Researcher: The target is DNA polymerase III subunit alpha from Arachidicoccus rhizosphaerae, possibly a single domain: MTCLGYLVCIKHTATKKDQRRLHFGNFLDPEGAWLDTVHFPDSAANFPFRGRGFYAFTGIVMEDFGVLTVSVTFMEKVGIKTG

The binder is a nanobody, numbered sequentially rather than by an antibody scheme: QVQLVESGGGLVQAGGSLRLSCAASGSIASMASIGWYRQAPGKQREVVATSFASGRIKYADSVKGRFTISRDNDKNTVDLQMNNLKPEDTADYYCRARGFPDPRTIESYWGQGTQVTVSS

The predicted pose of the binder on its target:
């Protein structure tokens, strides 16, 4: 599943009990609904966050209490030109 | 595997407060969500509050403003502070943790429950 969203903020785990440090993205989709992402270490390293803006991302979707979470396997920031 | 143990239930007068705690045997920081559900006698189990790994928190409308969910990744606990309790909050309260999506499976874990009784 491929999604488009505007990245609002990034969070990560800070606990020593979980040896796998995870990154989380809070995105707004085109309809203004929240779409949350989780990025396992390999995904975060291969597809890093590059600040606020629009991203296209792909992954496995889970729904809980009306909240969608995507376990991201691919992500790119859209509309970026690097000089 | 994750094991969840609830505590803090009991009898309280209407208007009072209780704090429920859910202790996990595995890291809650790596769970997609962990939250509180309840089931009153003769009713279906309903979600009360859910804390998501992303930091998002969601409450059922019936408890907004009275209940607060909080998690402590270092203590590996998720608490539910219940204020201004009403007789209709009487129920068995359950902790539930759900794993992130996996190509093979999605895991869900339930605690044994703790009874809350609110008297008038």
């Amino acid at each position: 599943m491929t999604c488009l969203g505007y990245l609002v903020c990034i969070k990560h785990t800070a606990t020593k009990k979980d040896q796998r440090r995870l990154h989380f993205g809070n995105f707004l989709d085109p309809e203004g609904a929240w779409l949350d992402t989780v990025h396992f270490p390999d995904s975060a390293a291969n597809f890093p966050f590059r600040g606020r803006g629009f991203y296209a991302f792909t992954g496995i979707v889970m729904e809980d209490f009306g909240v969608l979470t995507v376990s991201v396997t691919f992500m790119e920031k859209v509309g970026i030109k690097t000089g | 595997q994750v094991q969840l143990v609830e505590s803090g239930g009991g009898l309280v007068q209407a208007g009072g407060s209780l704090r429920l705690s859910c202790a996990a045997s595995g890291s809650i920081a790596s769970m997609a969500s962990i939250g509180w559900y309840r089931q009153a006698p003769g009713k279906q189990r309903e979600v009360v509050a859910t804390s998501f790994a992303s930091g998002r928190i969601k409450y059922a409308d019936s408890v907004k403003g009275r209940f607060t969910i909080s998690r402590d990744n270092d203590k590996n606990t998720v608490d539910l502070q219940m204020n201004n309790l009403k007789p209709e909050d009487t129920a068995d309260y359950y902790c539930r943790a759900r794993g992130f999506p996996d190509p093979r499976t999605i895991e869900s874990y339930w605690g044994q429950g703790t009874q809350v009784t609110v008297s008038s």

Where do they meet?

Modeller: On a face of target strands and loops, with hydrophobic F24, V38, F40, I60, M62, F65 and V67 among charged D18, R20, D36 and D64. All structures and binding effects here are computed, not measured. Each trial is compared with the template, the best design so far.

Researcher: True or false: F52->K with K58->M makes the nanobody a weaker binder.

Modeller: True, predicted binding weakens. In CDR2, binder F52 lay against target D64 and V67, while K58 touched target F65 and hydrogen-bonded to its backbone. The mutant cannot be placed reliably, so its contacts are unknown.

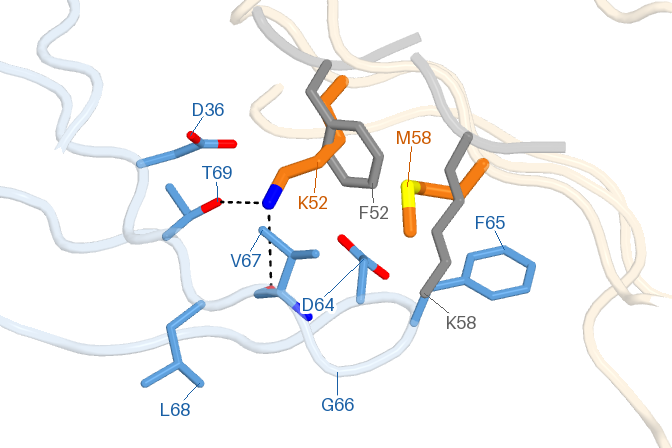
F52->K and K58->M near target D64, F65 and V67, with old side chains gray, new ones orange and target residues blue. Each close-up shows one of several predicted models, with close polar atoms joined by dashes; only those that persist from model to model count as bonds in the text.

Researcher: What happens if we go with F52->Y and R56->Q?

Modeller: Binding is predicted to weaken, again with an uncertain pose. Binder R56, also in CDR2, rested on target W34 and V67 and formed a salt bridge with D36. Neutral glutamine cannot replace that charge, though either mutation could be responsible.

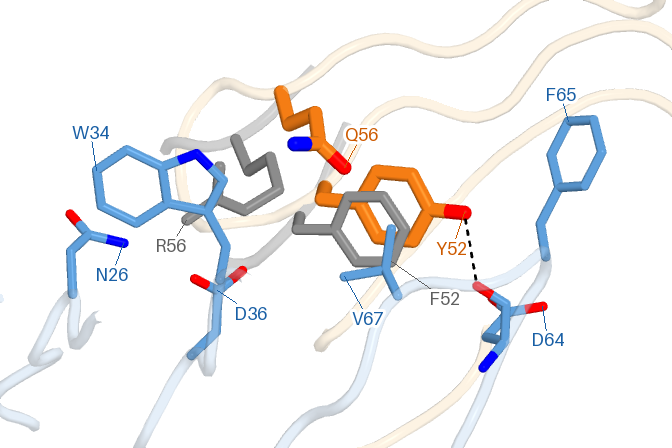
F52->Y and R56->Q near target W34, D36, D64 and V67.

Researcher: Do S54->T and K58->V hurt binding?

Modeller: No, the predicted gain is large, and this becomes the template. Binder T54 keeps serine's hydrogen bond to target D36 and, with an extra methyl, also reaches F24 and N26. V58 gives up lysine's hydrogen bond but still meets target F65. Elsewhere, binder Y37 gains a hydrogen bond to target D64, and binder F100 shifts from target L22 and F24 toward I60 and S71. Closer packing may explain the gain, but neither mutation can be credited alone.

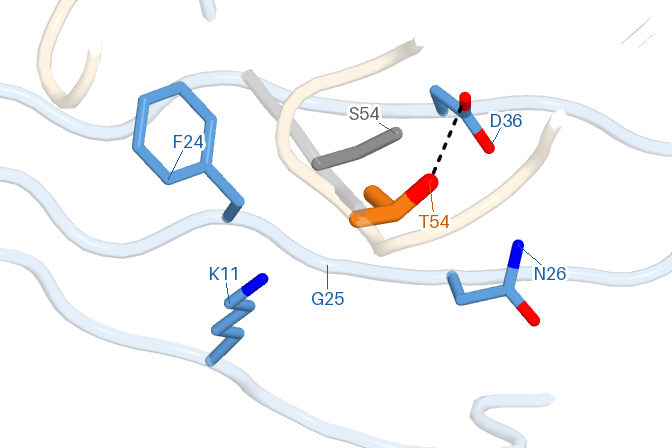
S54->T beside target F24, N26 and D36.

Researcher: True or false: Y59->L weakens binding.

Modeller: True, by a wide margin in the prediction. Binder Y59 in CDR2 only grazed target F65, and leucine makes no lasting contact. So small a change in contacts doesn't explain the drop.

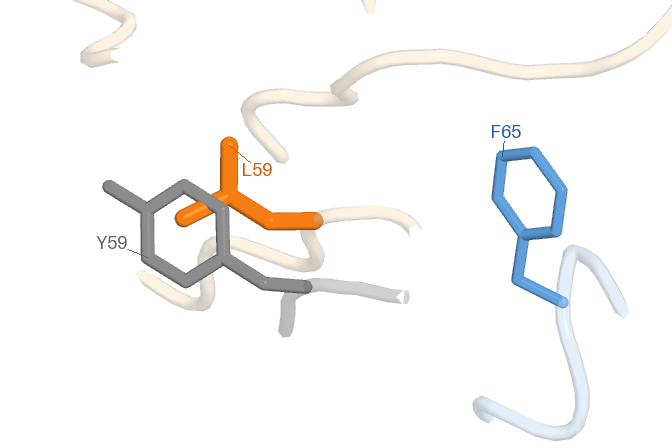
Y59->L near target F65.

Researcher: What happens with F100->A?

Modeller: Predicted binding falls sharply. This CDR3 ring lay across target V38, F40, I60, M62, T69 and S71. Alanine retains only F40, with a backbone hydrogen bond to target R20, and probably leaves the largely hydrophobic patch unfilled.

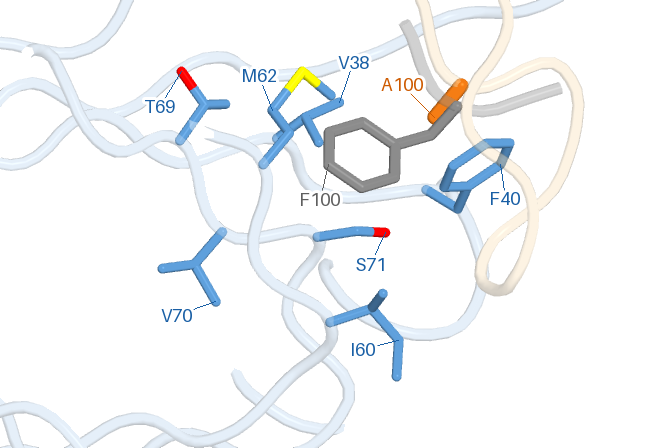
F100->A among target V38, F40, I60 and M62.

Researcher: Does F52->L hurt binding?

Modeller: Yes, the modelled loss is large. Leucine keeps target V67 but loses D64, suggesting that a hydrophobic side chain here also needs the ring's reach or flat shape.

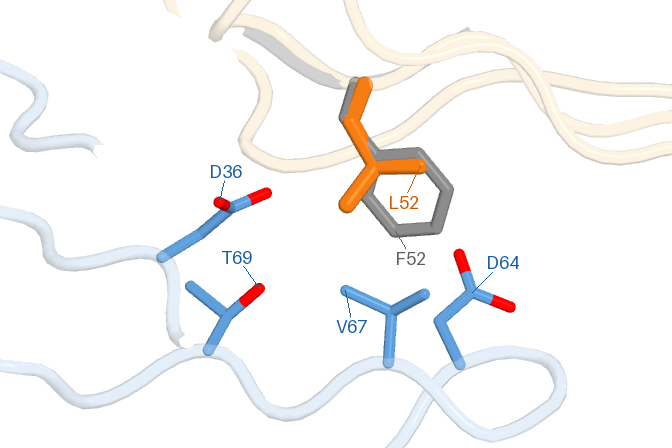
F52->L beside target D64 and V67.

Researcher: True or false: G26->L with R104->Q weakens binding.

Modeller: False; predicted binding barely shifts, and the template stays. Binder position 26 in CDR1 has no stable contact either way, and position 104 in CDR3 only brushes target I60 and T73 as arginine or glutamine.

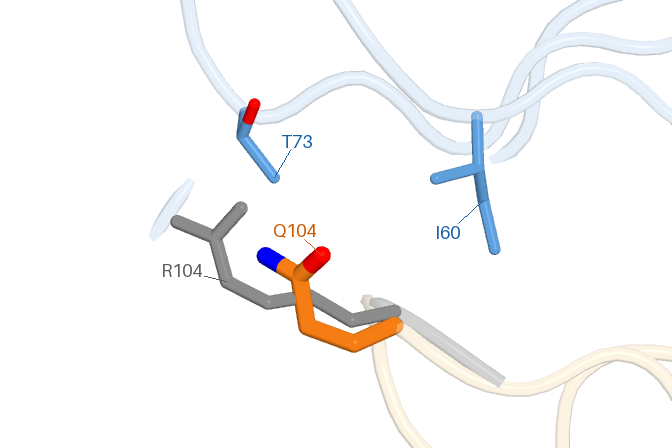
R104->Q near target I60 and T73.

Researcher: What happens with S30->D and F100->M?

Modeller: Binding is predicted to get much weaker. In CDR1, binder S30 hydrogen-bonded to target D18; aspartate, perhaps repelled by the like charge, bonds to the target K16 backbone instead. Binder M100 holds only target F40 and S71. That loss of coverage resembles alanine's, though S30->D may contribute.

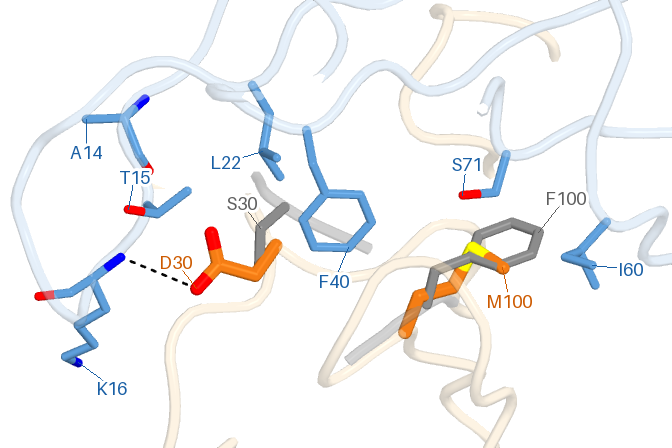
F100->M and S30->D near target K16, F40, I60 and S71.

Researcher: Does F100->G hurt binding?

Modeller: Yes, severely in the prediction. Without a side chain, the position scarcely reaches target F40 and abandons the remaining patch. Binder I106 also loses target I60.

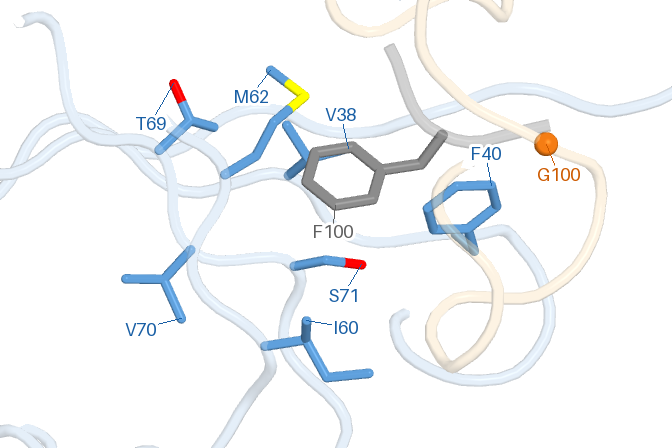
F100->G among target V38, F40, I60 and M62.

Researcher: True or false: F52->Y alone weakens binding.

Modeller: True, the computed loss is large, and no dependable pose emerges. Tyrosine adds only a hydroxyl to the ring that met target D64 and V67, so that spot may lack room or a partner for it.

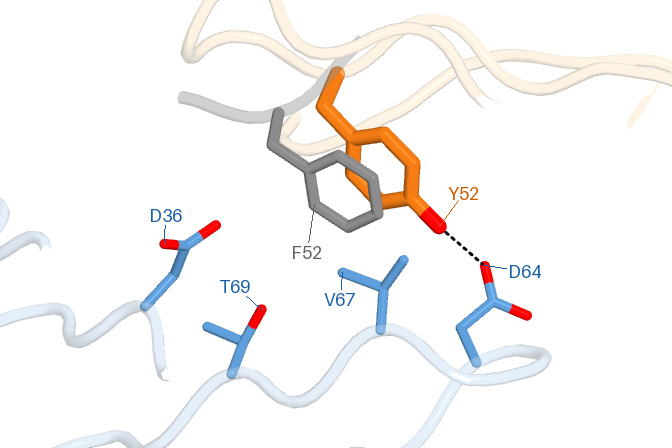
F52->Y near target D36, D64 and V67.

Researcher: What happens with F52->P?

Modeller: Predicted binding gets weaker. Proline leaves target D64 and V67 and only skims D36, while binder R56 also loses V67. A new salt bridge from binder R96 to target D64 apparently doesn't compensate.

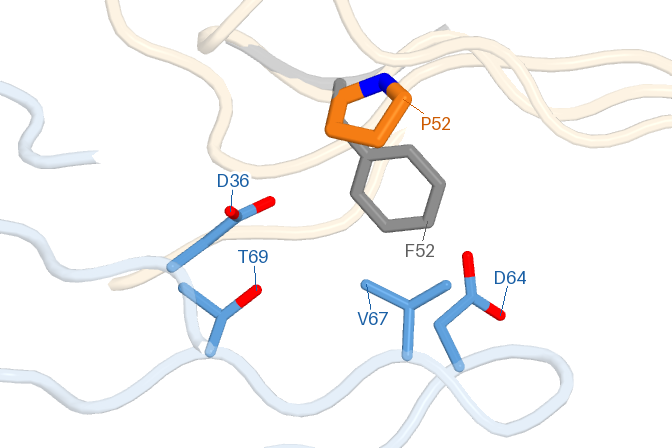
F52->P near target D36, D64 and V67.

Researcher: Does P103->V hurt binding?

Modeller: Yes, heavily in the model. This CDR3 proline rested on target F40, with a backbone hydrogen bond to S71; valine keeps neither. Binder F100 also loses target I60 and S71, and binder Y37 its bond to target D64. Proline's rigidity may hold the loop in position.

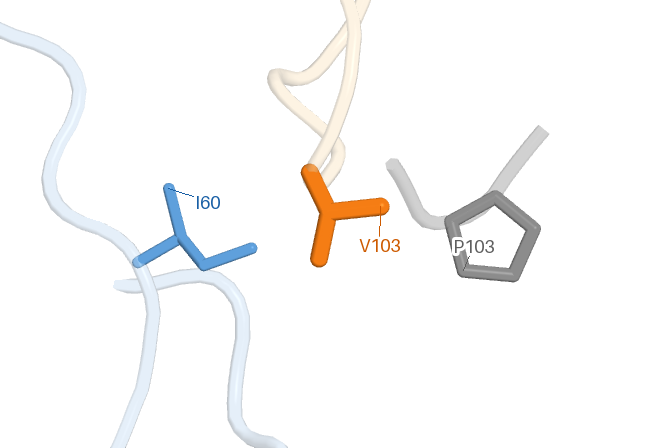
P103->V near target I60, with the old binder laid onto the new pose.

Researcher: True or false: P101->K weakens binding.

Modeller: False, predicted binding strengthens, and this becomes the template. The CDR3 proline made glancing contact with target F40, and lysine does likewise with F40 and R20. Binder S33 gains packing against target D64, while binder I106 loses target I60. These contacts don't clearly explain the gain.

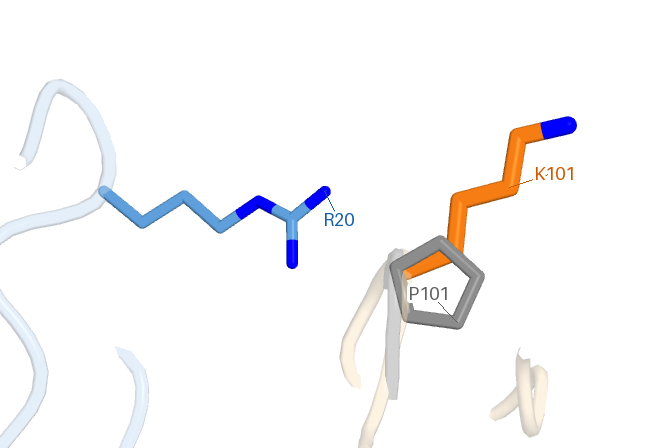
P101->K near target R20.

Researcher: What happens with S27->G?

Modeller: Predicted binding is roughly unchanged, so the template stays. Binder S27 in CDR1 leaned on target K17 and D18, which glycine barely reaches, and binder S30 picks up target L22. The serine side chain seems dispensable.

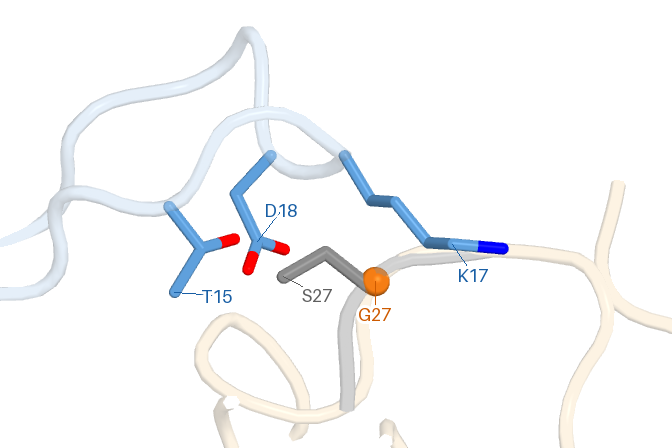
S27->G beside target K17 and D18.

Researcher: Do S27->N and Y59->P hurt binding?

Modeller: No, modelled binding is essentially unchanged, and neither is kept. Binder N27 trades packing on target K17 and D18 for a hydrogen bond to D18. Binder P59 grazes target F65 as tyrosine did, so the earlier leucine result needn't mean that tyrosine is required.

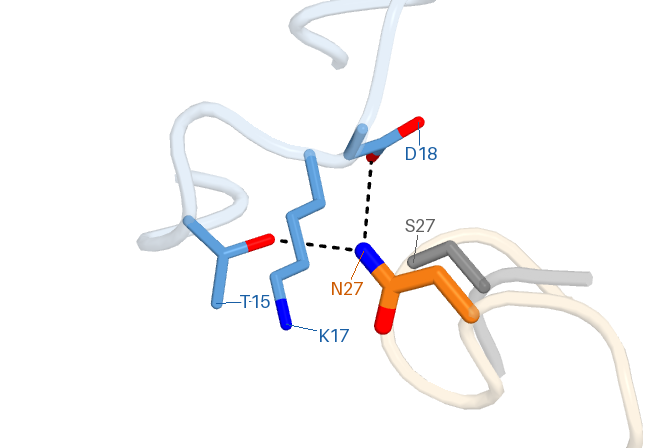
S27->N beside target K17 and D18.

Researcher: True or false: R98->V with E107->H weakens binding.

Modeller: True, the predicted drop is large. Both lie in CDR3. Binder V98 still touches target M62 but loses arginine's hydrogen bond to the E63 backbone, and binder H107 loses glutamate's salt bridge to target R20. Either loss could matter.

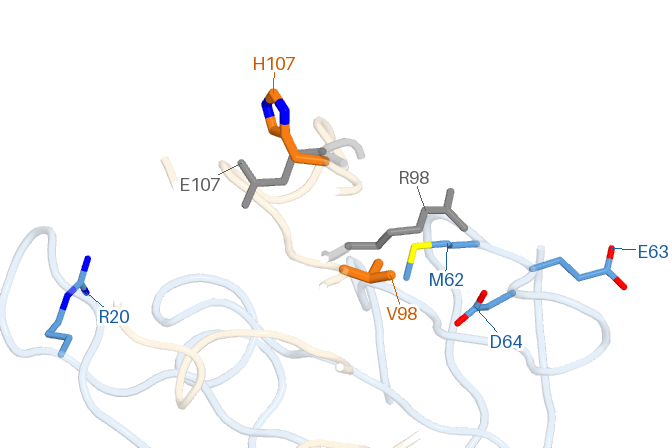
R98->V and E107->H near target R20, M62 and E63.

Researcher: What happens with A32->Y and R104->V?

Modeller: Binding is expected to weaken. Binder A32 in CDR1 sat lightly by target F24, V38, M62 and T69. Tyrosine presses against M62, D64 and T69 and hydrogen-bonds to D64, but binder Y37 loses its own bond to D64. Binder position 104 meets target I60 before and after. The tyrosine may disturb its neighbours, though its effect isn't isolated.

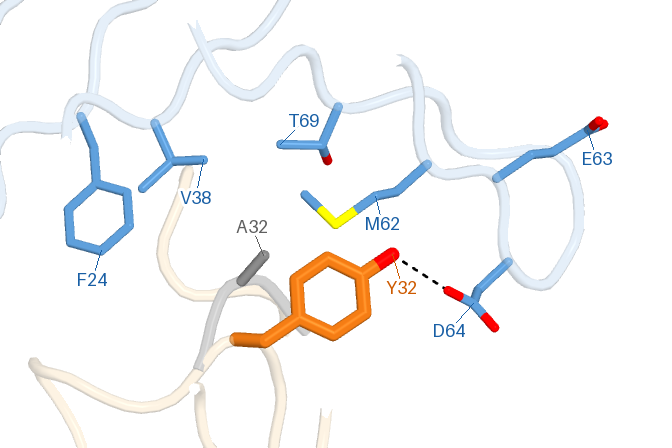
A32->Y among target M62, D64 and T69.

Researcher: Which design comes out best?

Modeller: The one carrying S54->T, K58->V and P101->K. Its predicted binding is far better than the starting design's, with moderate confidence in the interface: QVQLVESGGGLVQAGGSLRLSCAASGSIASMASIGWYRQAPGKQREVVATSFATGRIVYADSVKGRFTISRDNDKNTVDLQMNNLKPEDTADYYCRARGFKDPRTIESYWGQGTQVTVSS

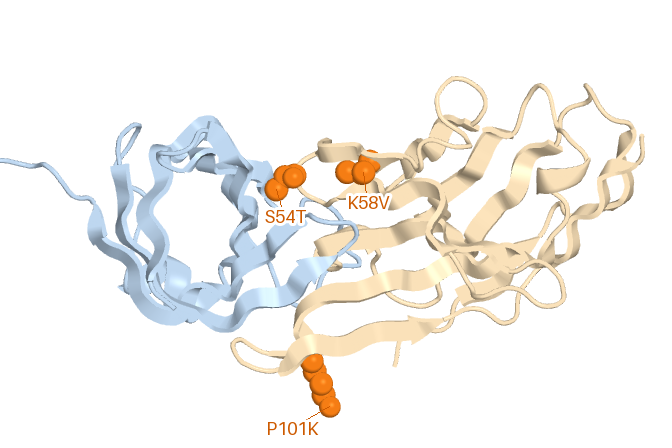
The final complex, with the target pale blue, the binder pale orange and side chains that differ from the start as orange spheres.

Researcher: What does this target want from a binder?

Modeller: The predictions favor phenylalanine at binder position 100, over target V38, F40, I60 and M62, and at 52, against target D64 and V67. They favor proline at 103 and lysine at 101. Binder T54 at target D36 and V58 at target F65 are supported as a pair.

Around these, the modelled interface pairs binder R56 with target D36, binder E107 with target R20, and binder R98 with the target E63 backbone, though none changes alone. Binder S33 and Y37 hydrogen-bond to target D64. Positions 26 and 27 appear tolerant.

The predictions argue against smaller or nonaromatic side chains at 52 and 100, a hydroxyl on the ring at 52, valine at 103 and leucine at 59. Less certainly, they also disfavor removing those charged partners, or placing an acid at 30 or a bulky residue at 32.